# Substitutions in an antibody Fv against a DUF4178 domain protein

Target, a DUF4178 domain-containing protein from Pseudomonadota: MQIVLERGVDDIVFGMTEAELVTLLGEPDKVESDSEYGITRLFYYKRKLVLNIEDSNDSCLGWLEVHNHQARWLGLNPWTLAPDILLARLGHYLHDTYAVDDYGGMESYNFDRYWLELQYVLGDLSAFNFGVTYGADDRPLWPPR

Starting Fv: VH: QVQLQQSRAELARPGASVKMSCKASGYTSPGDRMQWVKQRPGQALEWIGYIRPGYGLTKNNQKFKDKATLTADKSSSTAYMQLSSLTSDDSAVYYCARTGGIKSYWGQGTTLTVSS VL: DIVLTQSPAILSVTPGDSVSLSCRASQSVGNNLHWYQQRSHESPRLLITYATDLASGIPSRFSGNGSGTDFTLNINSVETEDFGMYFCQQFLRSPRTFGGGTKLEIK

The site is largely acidic and aromatic. In the starting model, VH lies against target Y37, W63, Y103 and W115, and its basic side chains pair with target D101, D112, E117 and D138. VL follows the target stretch from T97 to D101 and also meets target R113. Numbering is sequential along each chain, with no antibody scheme applied.

All structures and outcomes here are computed, and none has been measured. Each step modifies the reference, the best design so far, and is compared with it. Residues without a VH or VL label belong to the target.

## Step 1: VH G54->L

VH G54->L is a probable improvement. The CDR-H2 glycine only grazes Y37 and I39, and the leucine makes similarly light contact with R41 and N52. The clearer change is next door, where VH Y55 gains a hydrogen bond and packing with E65. The leucine may therefore help indirectly, by settling the loop. It enters the reference.

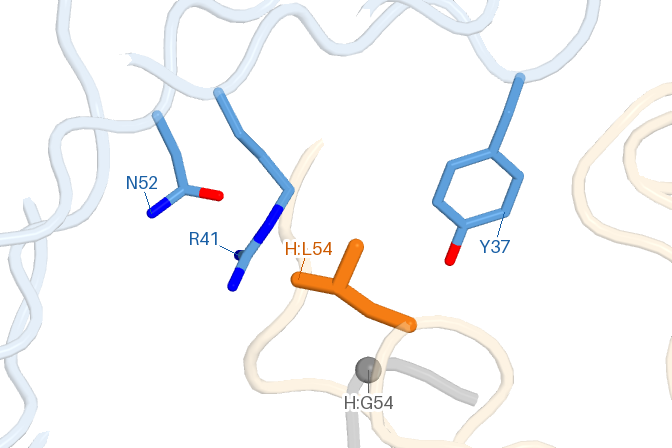
VH G54->L near target Y37, R41 and N52, with the old binder laid onto the new pose, the old side chain gray, the new one orange and target residues blue. In every panel, a dashed line is a polar contact in that particular model; the text goes by what most predictions agree on, which may be fewer bonds.

## Step 2: VL L92->D

With VL L92->D, predicted binding deteriorates. Both residues make the same CDR-L3 backbone hydrogen bond with V100. Elsewhere, VL N31 gains bonds to D96 and T97 and VL Y50 meets D112, while VH K103 loses its bond to the A136 backbone. A plausible cost is the added negative charge near a stretch that already carries D96, D101 and D102. Leucine stays.

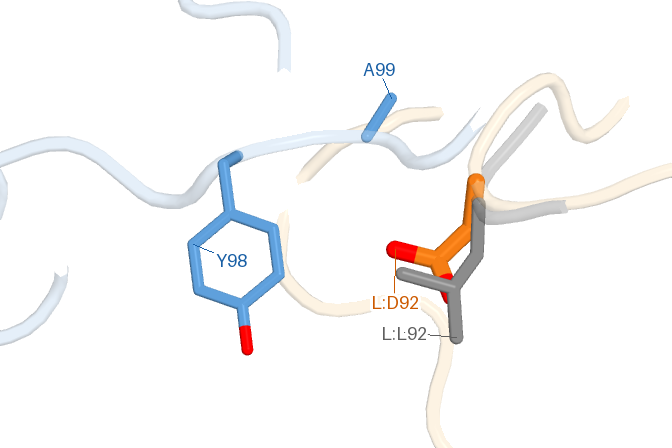
VL L92->D with target Y98 and A99.

## Step 3: VH K59->R

Relative to the reference, VH K59->R weakens the predicted association. The CDR-H2 lysine donates a hydrogen bond to the D102 backbone, whereas arginine only rests against that residue. Some packing appears elsewhere, but VH Y50 loses its bond to Y103, and VH D32 and VH K103 also lose contacts. Since the charge is unchanged, the broader guanidinium group probably fits less well. Lysine is kept.

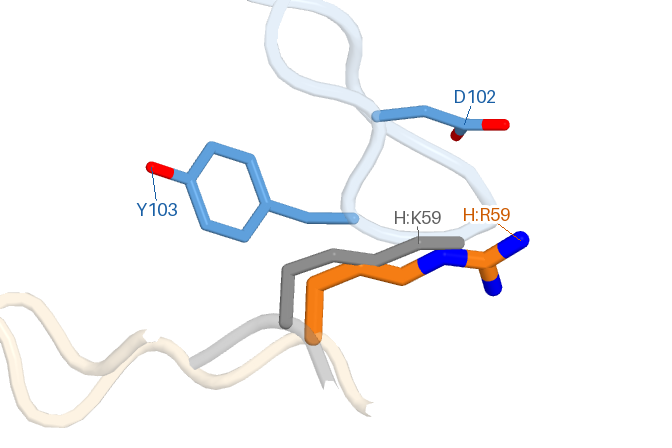
VH K59->R with target D102 and Y103.

## Step 4: VH G31->M

VH G31->M is predicted to improve binding. In CDR-H1, the glycine hardly reaches W63 and W115, while methionine lies against both and extends to N110 and D112. A flexible, nonpolar side chain suits tryptophan rings, and filling this space appears to outweigh the loss of contacts from VH D32 to W115, VH K103 to A136 and VH Y105 to D138. VH R52 also gains packing with Y103. Methionine is carried forward.

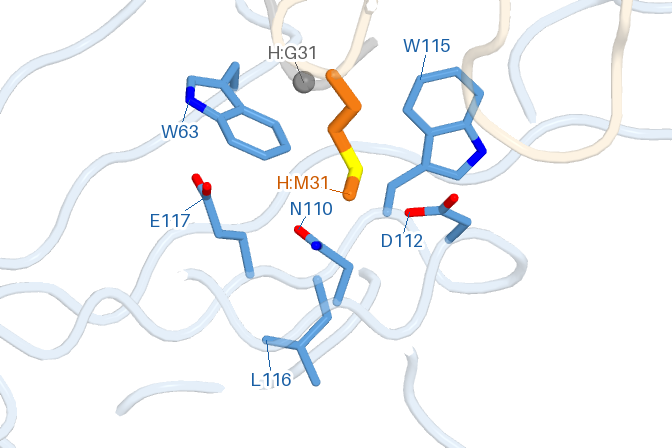
VH G31->M with target W63, N110, D112, W115, L116 and E117.

## Step 5: VH R33->H

For VH R33->H, modelled binding falls below the reference. The CDR-H1 arginine forms salt bridges with D101 and D112. Histidine, shorter and mostly neutral, only brushes D101 and Y103, and VH R52 loses its packing with Y103. Leaving these aspartates without the arginine's charge is the likely cause. Arginine stays.

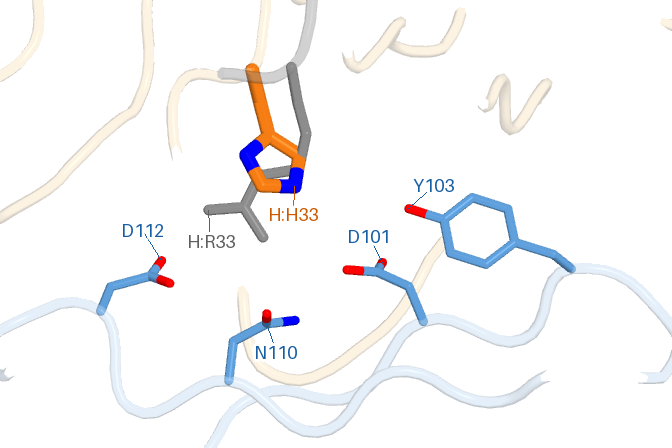
VH R33->H with target D101, Y103, N110 and D112.

## Step 6: VL F91->V

VL F91->V does not appreciably alter the predicted association. This CDR-L3 position has only marginal contact with A99 in either form, so the ring seems to offer the target little. VL N31 and VL Y50 gain hydrogen bonds to D96 and D112, and VH R52 loses contact with Y103. The reference keeps phenylalanine.

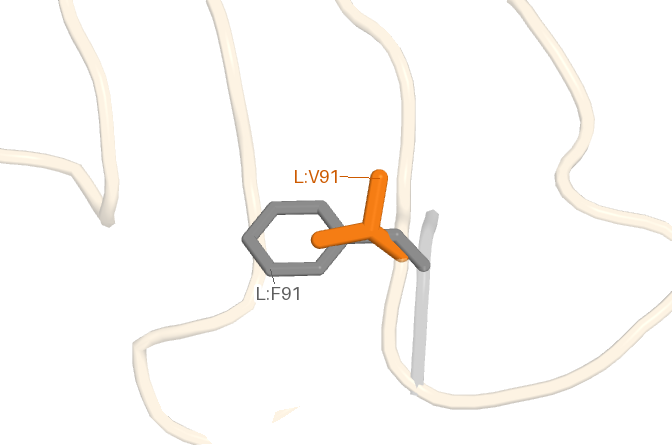
VL F91->V, with no target residue close enough to be drawn.

## Step 7: VL R93->E

VL R93->E is a probable impairment. Both side chains sit in CDR-L3 at the fringe of V100. The contacts do not explain the result, since the changes elsewhere are gains, including a salt bridge from VH K59 to D102. Reversing a charge near an acidic surface may be unfavorable even without direct contact. The substitution is dropped.

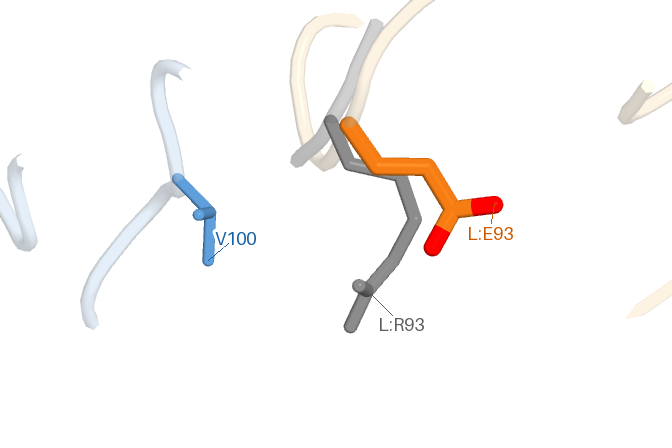
VL R93->E with target V100.

## Step 8: VH S29->K

With VH S29->K, predicted binding improves. The CDR-H1 serine touches only W115. Lysine keeps that contact, lies along Y134, forms a salt bridge with E54 and hydrogen-bonds to S56 and Y134. Its hydrocarbon stem suits the rings and its charged tip suits the polar groups around them. VH Y27 also settles against Y37, G38 and D55, so the benefit may extend along the loop. Lysine joins the reference.

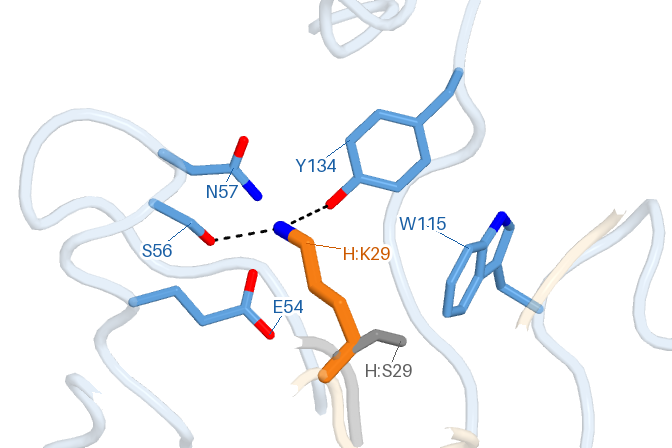
VH S29->K with target E54, S56, N57, W115 and Y134.

## Step 9: VH I102->P

Relative to the reference, VH I102->P leaves the computed association about the same. The CDR-H3 isoleucine leans on R113, while proline has no consistent contact with the target. VH Y50 also loses a hydrogen bond to D101. Neither interaction appears essential, but with no gain the isoleucine remains.

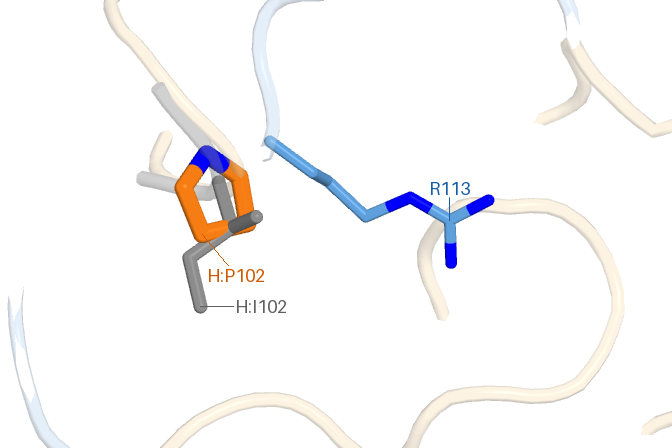
VH I102->P with target R113.

## Step 10: VH T28->I

VH T28->I is probably a wash. The CDR-H1 threonine lies against Y37 and shares a backbone hydrogen bond with it. Isoleucine, also beta-branched but nonpolar, retains the packing without the bond, and VH Y27 loses contact with G38. The substitution is not adopted at this step.

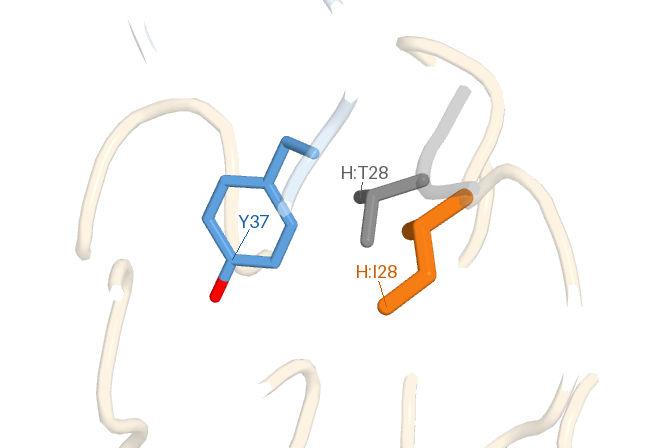
VH T28->I with target Y37.

## Step 11: VH T28->I + VH G100->S + VL L92->R

For VH T28->I + VH G100->S + VL L92->R, modelled binding improves. VH I28 now retains the backbone bond with Y37 and touches I39 as well. In CDR-H3, VH S100 only skims W115, as the glycine does. VL R92 preserves the backbone bond with V100 and adds packing with Y98, plus hydrogen bonds to its side chain and backbone.

Elsewhere, VH P30 meets E54, VH Y55 bonds to N129 and VH K59 meets Y103. VH K29 loses its bonds to S56 and Y134, and VH R33 its bond to N110.

A long, basic side chain at VL 92 is an attractive explanation, given the result with aspartate and the neutral outcome of VH T28->I alone. However, neither the arginine nor the serine is isolated, so the gain belongs to the set. All three are carried forward.

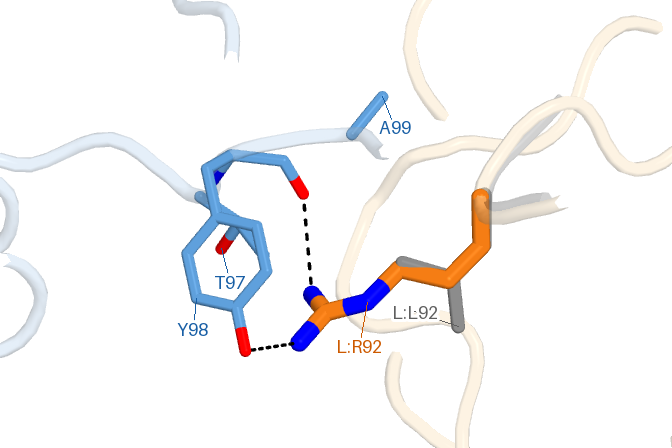
VL L92->R with target T97, Y98 and A99.

## Step 12: VH L57->W

VH L57->W makes no clear difference to the predicted association. The CDR-H2 leucine rests on Y103, and the larger indole also covers M106 and Q119. VH M31 gains contact with E117, and VH Y55 a hydrogen bond to Q119. The wider footprint brings no evident benefit, for reasons the contacts do not reveal. Leucine stays.

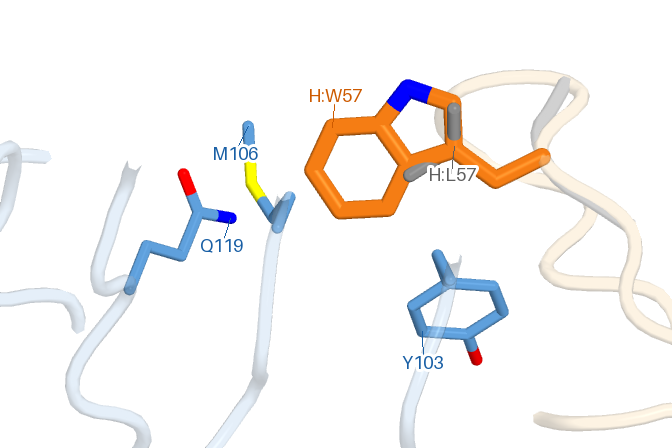
VH L57->W with target Y103, M106 and Q119.

## Step 13: VH T58->A

VH T58->A is probably neutral. Threonine and alanine both lie at the edge of Y103, suggesting that this CDR-H2 side chain contributes little directly. VH R33 regains its hydrogen bond to N110 without shifting the outcome. Threonine is retained.

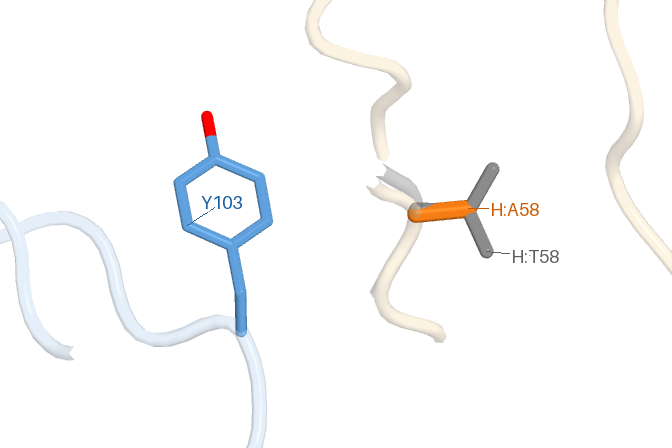
VH T58->A with target Y103.

## Step 14: VL N32->L

With VL N32->L, predicted binding is essentially unchanged. The CDR-L1 asparagine sits against A99, and leucine touches both A99 and T97. The amide makes no hydrogen bond to the target in the current reference, which may be why a nonpolar residue of similar size can replace it. The reference keeps asparagine.

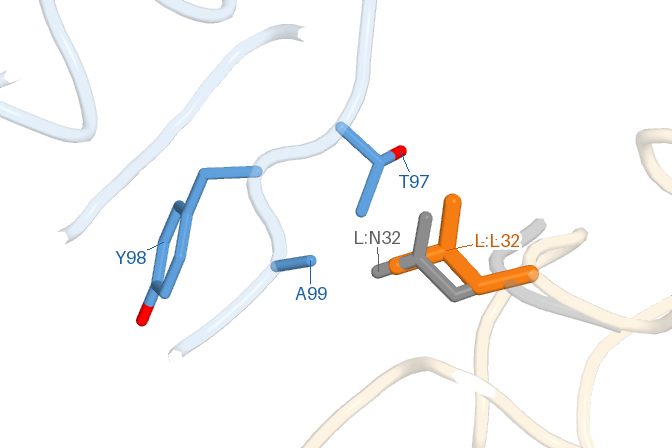
VL N32->L with target T97, Y98 and A99.

## Step 15: VH Y27->L + VH I28->F + VL S94->F

Together, VH Y27->L + VH I28->F + VL S94->F weaken the modelled association. In CDR-H1, VH L27 keeps the tyrosine's contacts with D55 and S56 but gives up Y37 and G38. VH F28 still touches Y37, but loses the backbone bond and the contact with I39. In CDR-L3, VL S94 just reaches V100 and D102, whereas phenylalanine presses against D101, D102 and Y103.

Among other shifts, VH Y50 loses its contacts with D101 and D102, and VH K59 bonds to the D102 backbone. A looser hold on the Y37 loop or crowding near the aspartates could be responsible, but this step cannot separate them. None of the three is kept.

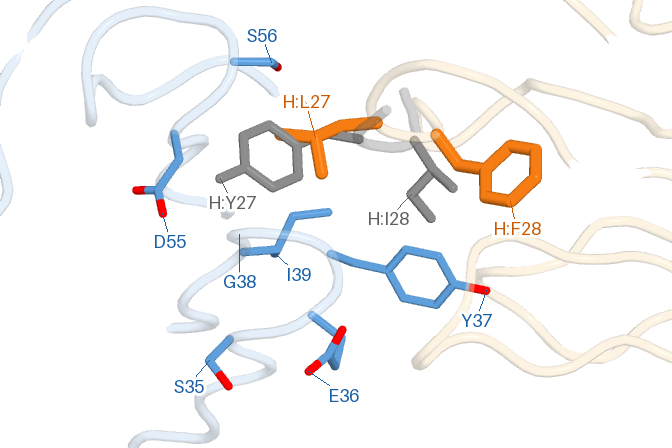
VH Y27->L + VH I28->F with target S35, E36, Y37, G38, I39, D55 and S56.

## Step 16: VL R92->K

VL R92->K is a probable wash. Lysine preserves the hydrogen bonds to the Y98 and V100 backbones but loses the arginine's interactions with the Y98 side chain. VL N31 gains a bond to T97. Positive charge and reach to the target backbone may matter more here than the guanidinium group itself. Arginine stays.

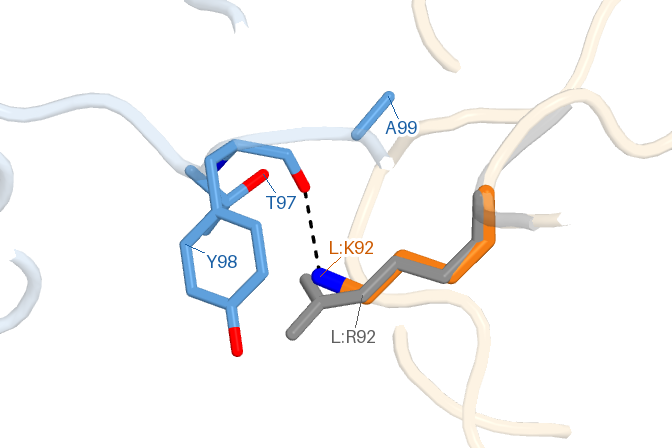
VL R92->K with target T97, Y98 and A99.

## Step 17: VH Y27->L

For VH Y27->L alone, computed binding stays level with the reference. The tyrosine covers Y37, G38, D55 and S56, while leucine shifts to G38, I39 and E54. Nearby contacts rearrange: VH K29 gains a salt bridge with D138, while VH I28 leaves I39 and VH P30 leaves E54. The setback in step 15 therefore probably involves one or both phenylalanines, or the combination. Tyrosine is retained.

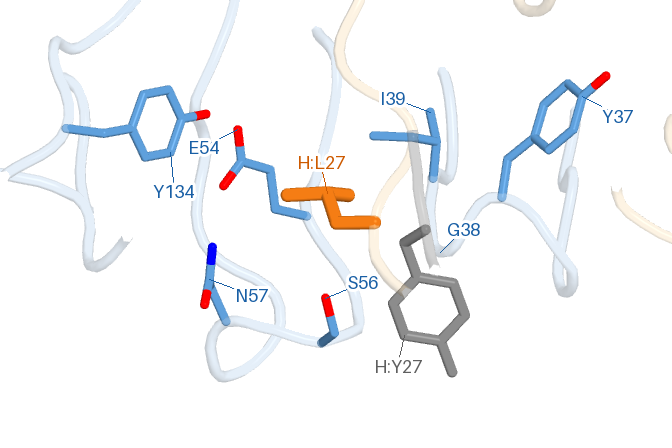
VH Y27->L with target Y37, G38, I39, E54, S56, N57 and Y134.

## The resulting design

The best design is the reference from step 11: VH: QVQLQQSRAELARPGASVKMSCKASGYIKPMDRMQWVKQRPGQALEWIGYIRPLYGLTKNNQKFKDKATLTADKSSSTAYMQLSSLTSDDSAVYYCARTSGIKSYWGQGTTLTVSS VL: DIVLTQSPAILSVTPGDSVSLSCRASQSVGNNLHWYQQRSHESPRLLITYATDLASGIPSRFSGNGSGTDFTLNINSVETEDFGMYFCQQFRRSPRTFGGGTKLEIK

It carries VH T28->I + VH S29->K + VH G31->M + VH G54->L + VH G100->S + VL L92->R. It is predicted to bind far better than the starting Fv, and its interface is modelled with confidence.

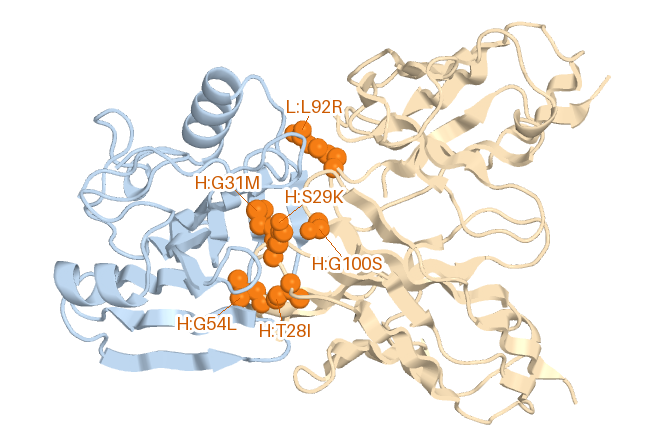
The whole final complex, with the target pale blue, the binder pale orange and side chains that differ from the start as orange spheres.

## What the target wants from a binder

The predictions favor filling the aromatic surface with flexible side chains from CDR-H1. Methionine at VH 31 lies against W63 and W115, and lysine at VH 29 lies along W115 and Y134. That lysine's polar partners vary between models, so its packing looks like the steadier feature. VH Y27 and VH I28 hold the Y37 loop, although leucine and threonine, respectively, are tolerated. In CDR-H2, leucine is favored over glycine at VH 54, beside VH Y55, which bonds to W63, E65 and N129.

The acidic surface favors positive partners: arginine at VH 33 for D101 and D112, and lysine at VH 59 for D102. VH R52, VH K103 and VL R96 pair with E117, D138 and D101, though their importance is untested. At VL 92, arginine or lysine reaches Y98 while the backbone pairs with V100.

The models disfavor acidic residues at VL 92 and VL 93, histidine at VH 33, arginine at VH 59, and the combination that places phenylalanines at VH 28 and VL 94. The substitutions tried at VH 57, VH 58, VH 102, VL 32 and VL 91 make little predicted difference, even where they add contacts.